The target was YlxQ, a putative ribosomal protein from Acidaminococcaceae. The site was a mostly helical surface, formed by a stretch near the N-terminus and another much later in the chain.

Target sequence: MNNDRSVIFALGLAQKAGKIASGDFAVKAALKGGKVKLLIIASDASDNSKKDIYYVAGLYSVKTIEILDREQLGMAIGKAKRTAVAVLDANFANMMKV

The binder was a nanobody of 119 residues.

Starting sequence: EVQLVESGGGVVQPGRSLRLSCAASGFTFIFYVISWVRQAPGKGLEWIGDIFLYGFTFYNPSLKSLVTISRDDSTNTLYLQMNSLRAEDTAIYYCAKARFPGGMDFDLWGKGTLVTVSS

All structures and changes in binding described here were predicted by computation, not measured. Residues are numbered sequentially along each chain, without an antibody numbering scheme. Each mutant was made from the best design so far, called the template, and compared with it.

## Mutant 1: D50N

Asp50, in the binder's CDR2 loop, formed a salt bridge with target Arg5. Carrying D50N, the binder was predicted to bind far worse than the template, and it had no reliable position on the target. Asparagine keeps roughly the shape of aspartate, so the lost negative charge was the likely cause.

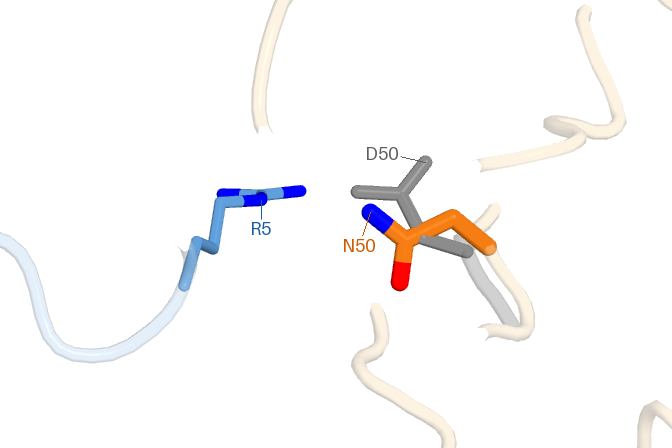
D50N overlaid on the template's pose near target Arg5, with the old side chain gray, the new one orange and the target blue. Each close-up shows one of several predicted models, with close polar atoms joined by dashes; the description keeps to bonds found in a majority of the models.

## Mutant 2: F58W

Phe58 in CDR2 rested against target Asp4, Arg5 and Ile8. Under F58W, the modelled interface became neither clearly stronger nor weaker, and the template stayed. Tryptophan kept Asp4 and Ile8 but lost Arg5, while binder Phe56 lost target Ala76. A larger ring seemed to fit without adding anything.

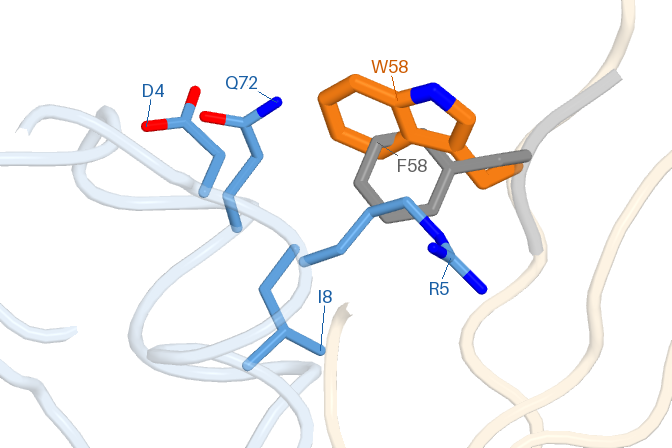
F58W with target Asp4, Arg5, Ile8 and Gln72.

## Mutant 3: F52R+Y54N

In CDR2, Phe52 touched target Arg5, Ile8 and Phe9, while Tyr54 covered target Gly12, Gln15, Ile77 and Gly78. Taken as a pair, F52R+Y54N appeared to disfavor predicted binding heavily. No convincing complex emerged, plausibly because polar side chains could not replace the packing of two rings, though the blame could not be divided.

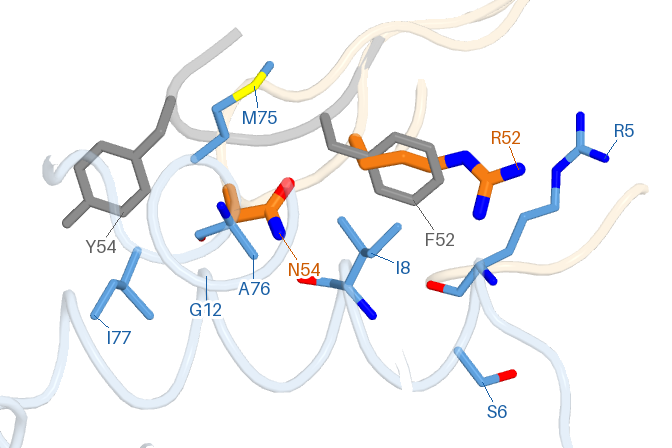
F52R+Y54N overlaid on the template's pose, with target Arg5, Ile8, Gly12 and Ile77 among the residues drawn.

## Mutant 4: V33F+Y54F

Val33 in CDR1 touched target Phe9, and binder Tyr54 lay across target Gly12, Gln15, Ile77 and Gly78. The sequence containing V33F+Y54F was predicted to bind more tightly and became the template.

Phe33 stayed on target Phe9, while Phe54 kept the tyrosine's partners and added target Lys16 and Ala76. Binder Phe52 and Met104 lost their contacts with target Arg5. Removing the hydroxyl may have let ring 54 settle closer, and ring 33 may have covered Phe9 better, but neither mutation was tested alone.

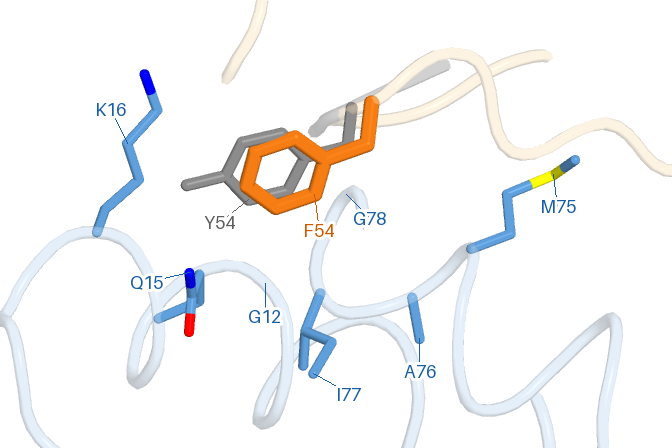
Y54F with target Gly12, Gln15, Lys16 and Met75 through Gly78.

## Mutant 5: D50S+F58V

Binder Asp50 paired with target Arg5, and binder Phe58 leaned on that arginine and on target Ile8. With D50S+F58V, the binder ranked far below the template in predicted binding and could not be placed with confidence. Losing both a charge and a ring probably left Arg5 poorly held.

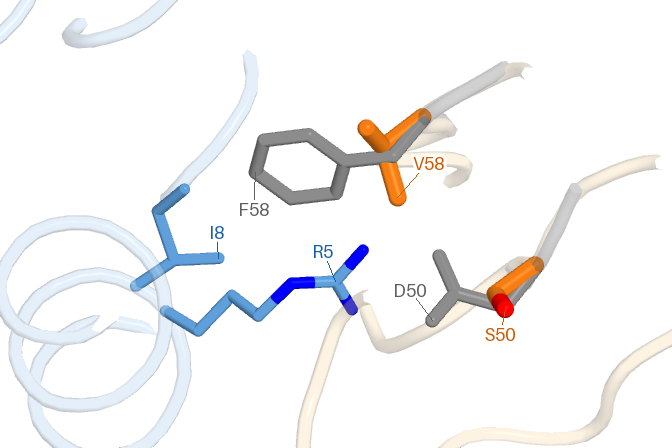
D50S+F58V overlaid on the template's pose beside target Arg5 and Ile8.

## Mutant 6: D50Y+F56L

Asp50 supplied the salt bridge to target Arg5, while Phe56, also in CDR2, sat among target Ile8, Gln72, Met75 and Ala76. Carrying D50Y+F56L, the binder was expected to bind much worse than the template. Its position became uncertain, which could reflect the lost charge, the smaller side chain at 56, or both.

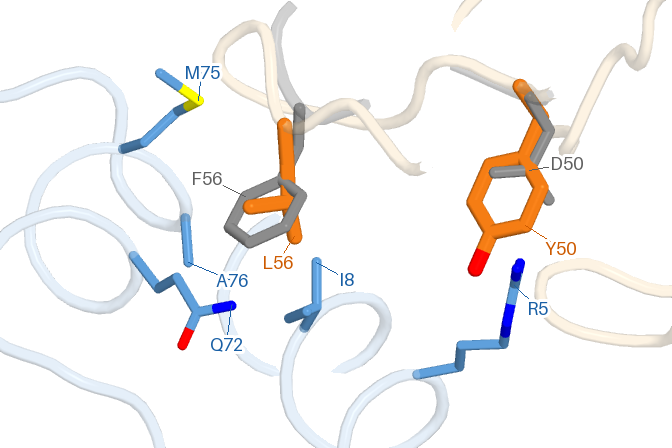
D50Y+F56L overlaid on the template's pose, with target Arg5, Ile8, Gln72, Met75 and Ala76.

## Mutant 7: F52W+F58N

Binder Phe52 met target Ile8 and Phe9, and binder Phe58 met target Arg5 and Ile8. Under F52W+F58N, the computed interface became far weaker, with no well-defined arrangement. Tryptophan may have crowded its neighbors, or asparagine may have offered Ile8 too little nonpolar surface.

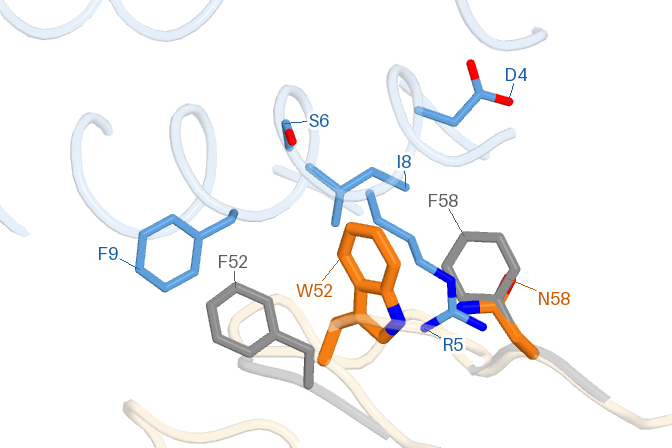
F52W+F58N overlaid on the template's pose, with target Asp4, Arg5, Ser6, Ile8 and Phe9.

## Mutant 8: L53D+F58I

Leu53 in CDR2 lay against target Gly12 and Lys16, and binder Phe58 against target Arg5 and Ile8. Taken together, L53D+F58I appeared to disfavor modelled binding strongly, leaving no trustworthy complex. Even with a lysine nearby, partly burying an aspartate could be costly, though the missing ring at 58 might equally have been responsible.

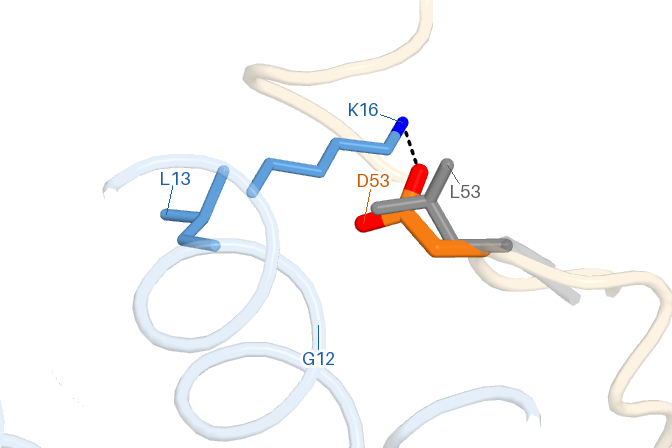
L53D with target Gly12, Leu13 and Lys16.

## Mutant 9: F100G

Phe100 in CDR3 made no consistent contact with the target. The sequence containing F100G bound more tightly in the prediction and became the template.

Gly100 had no lasting contact either, but binder Phe33 now reached target Arg5, and the backbone of binder Pro101 gained a hydrogen bond to that arginine. The benefit was probably indirect: glycine allows backbone angles that other residues resist, and may have let the loop sit more comfortably.

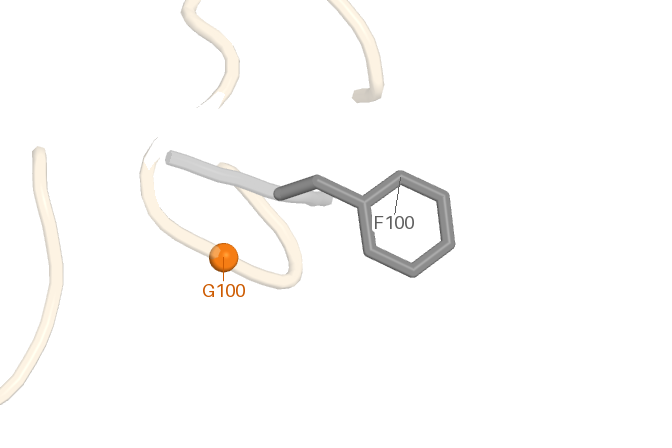
F100G, with no target residue near enough to be drawn.

## Mutant 10: F56L

Binder Phe56 bridged the two parts of the site, from target Ile8 to Gln72, Met75 and Ala76. With F56L alone, the binder ranked far below the template in predicted affinity and found no dependable placement. Leucine is also hydrophobic, which suggested that the ring's reach and flat shape mattered.

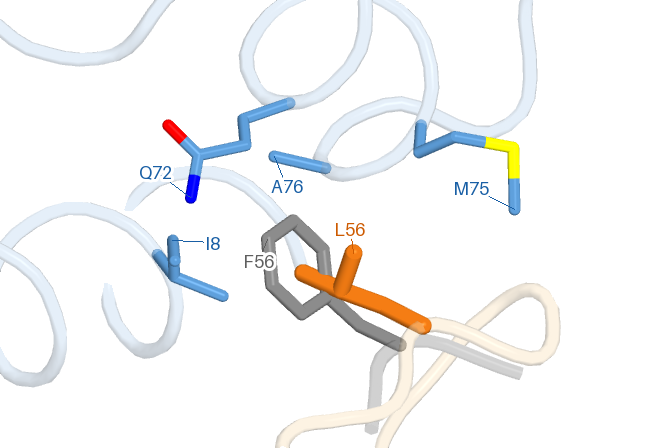
F56L with target Ile8, Gln72, Met75 and Ala76.

## Mutant 11: L53F

In this template, Leu53 touched target Gly12, Leu13 and Lys16. Carrying L53F, the binder was predicted to bind far worse, and the model gave no clear binding mode. A rigid ring may have been too bulky so close to the helix.

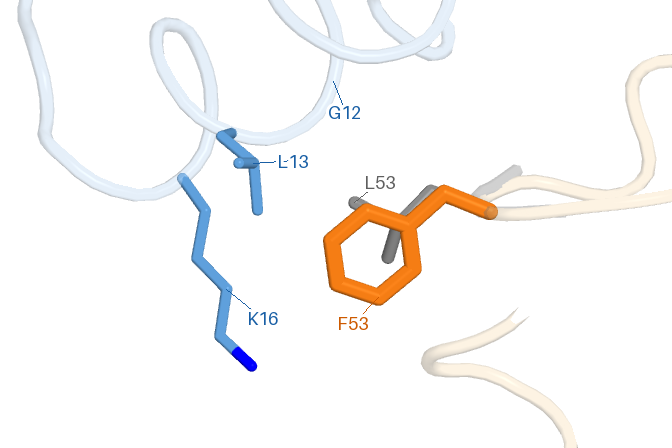
L53F with target Gly12, Leu13 and Lys16.

## Mutant 12: D50N

Asp50 still paired with target Arg5, which by now also contacted binder Phe33 and Pro101. Under D50N, the predicted interface again became far weaker, and the binder's position was unresolved. The added contacts around the arginine apparently could not stand in for an opposite charge.

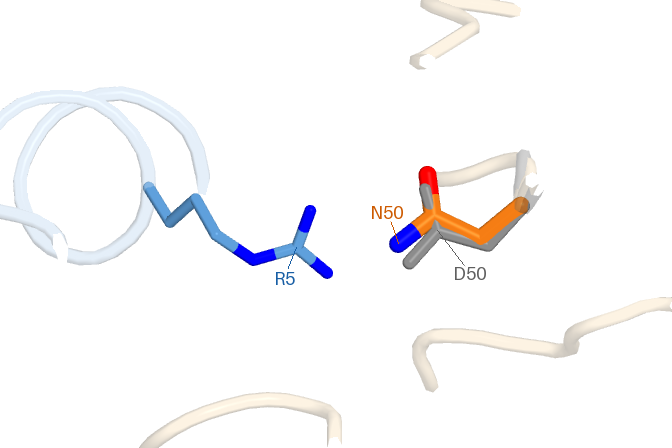
D50N overlaid on the template's pose beside target Arg5.

## Mutant 13: F56T

Binder Phe56 filled the space among target Ile8, Gln72, Met75 and Ala76. Taken on its own, F56T appeared to disfavor computed binding sharply. Threonine kept only the Ile8 contact and was probably too short to span the site.

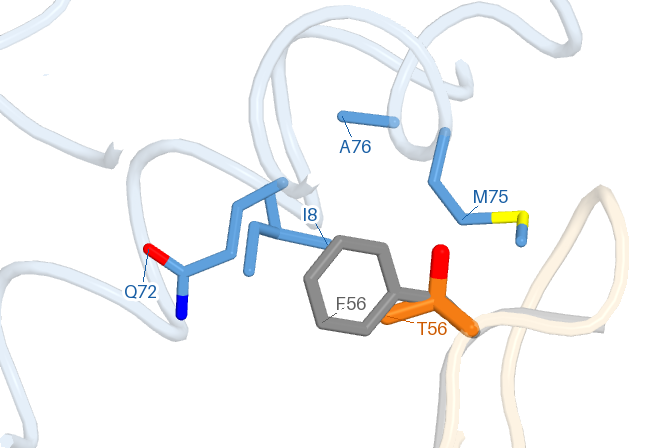
F56T with target Ile8, Gln72, Met75 and Ala76.

## Mutant 14: F54L

Binder Phe54 covered target Gly12, Gln15, Lys16 and Ala76 through Gly78. The sequence containing F54L was predicted to bind far more loosely, with no reliable orientation. Glycines leave the target's backbone exposed, and a flat ring likely fitted that surface better than a branched chain.

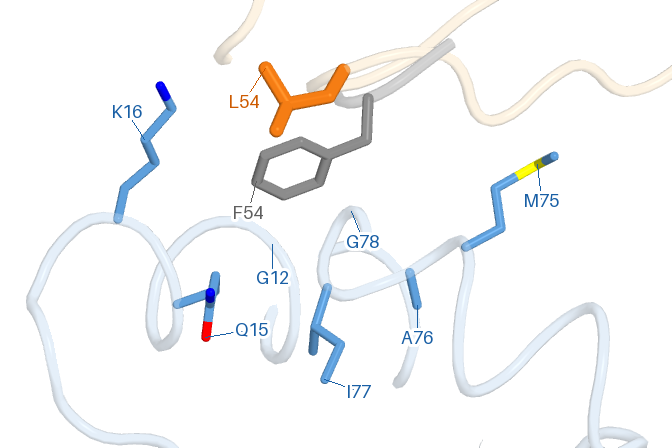
F54L overlaid on the template's pose, with target Gly12, Gln15, Lys16 and Met75 through Gly78.

## Mutant 15: F33Q

Phe33 in CDR1 pressed against target Arg5 and Phe9. With F33Q, the design ranked far below the template as a predicted binder and yielded no credible complex. A ring can pack against both an arginine and another ring, a job that flexible, polar glutamine presumably did poorly.

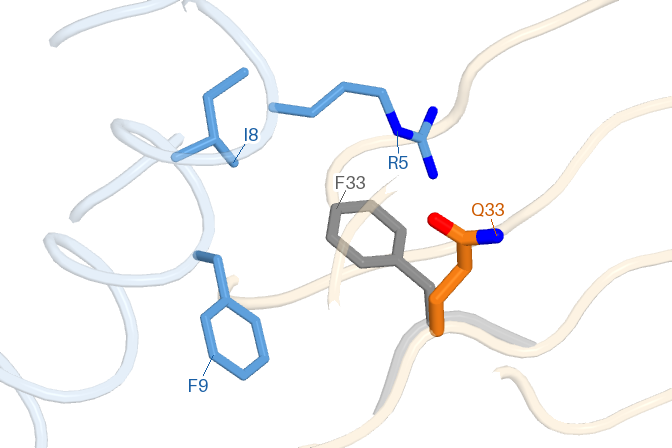
F33Q overlaid on the template's pose, with target Arg5, Ile8 and Phe9.

## Mutant 16: G102E

Gly102 in CDR3 only grazed target Arg5. Carrying G102E, the binder was predicted to bind better than the template and replaced it. Glu102 merely brushed target Arg5 and Ser6, so the contacts did not explain the gain. Longer-range attraction to the arginine was one possibility.

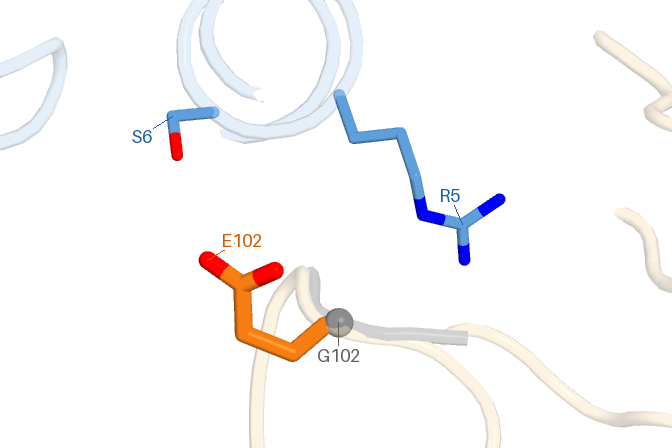
G102E with target Arg5 and Ser6.

## Mutant 17: F56R

Binder Phe56 still contacted target Ile8, Gln72, Met75 and Ala76. Under F56R, the modelled interface became weaker, and the template stayed. Arginine retained Ile8 and Met75 but lost the other two, and binder Phe54 lost target Gly12. Arginine's long carbon chain seemed to replace only part of the ring's packing.

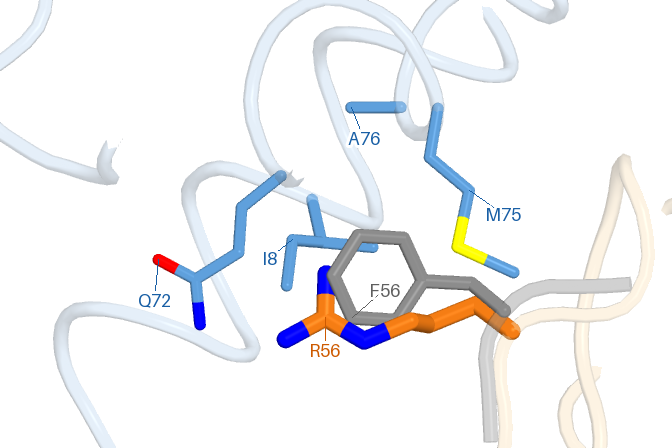
F56R with target Ile8, Gln72, Met75 and Ala76.

## What the target wanted

The best design was mutant 16, which carried V33F+Y54F+F100G+G102E and ranked far above the start in predicted binding, with a confidently modelled interface.

Final sequence: EVQLVESGGGVVQPGRSLRLSCAASGFTFIFYFISWVRQAPGKGLEWIGDIFLFGFTFYNPSLKSLVTISRDDSTNTLYLQMNSLRAEDTAIYYCAKARGPEGMDFDLWGKGTLVTVSS

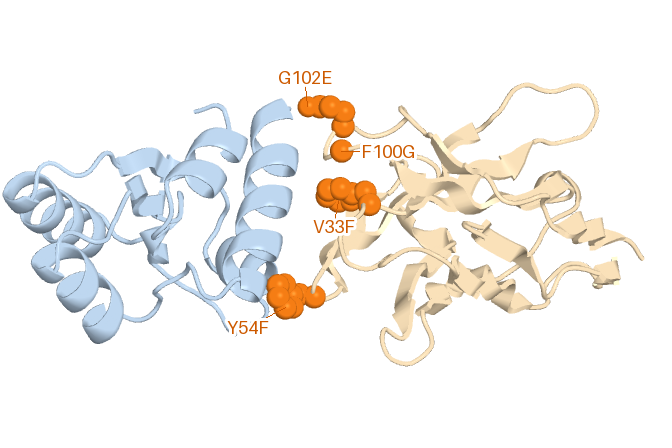
The final complex, with the target pale blue, the binder pale orange and the side chains changed from the start as orange spheres.

The predictions favored an interface carried mainly by CDR2, with a negative charge at binder position 50 facing target Arg5 and hydrophobic side chains alongside it. Binder Phe52 and Phe58 flanked target Ile8, binder Leu53 and Phe54 covered the surface around target Gly12, and binder Phe56 spanned the site. Tryptophan was tolerated at 58, while nonaromatic residues there, and all replacements at 52, were tried only in pairs.

Outside CDR2, the favored binder had Phe31 on target Leu13, and Phe33 and Pro101 on target Arg5 and Phe9. Glycine at 100 and glutamate at 102 helped despite little direct contact. The predictions argued against neutralizing binder Asp50, enlarging Leu53 to phenylalanine, or trading the rings at 33, 54 and 56 for aliphatic or polar side chains.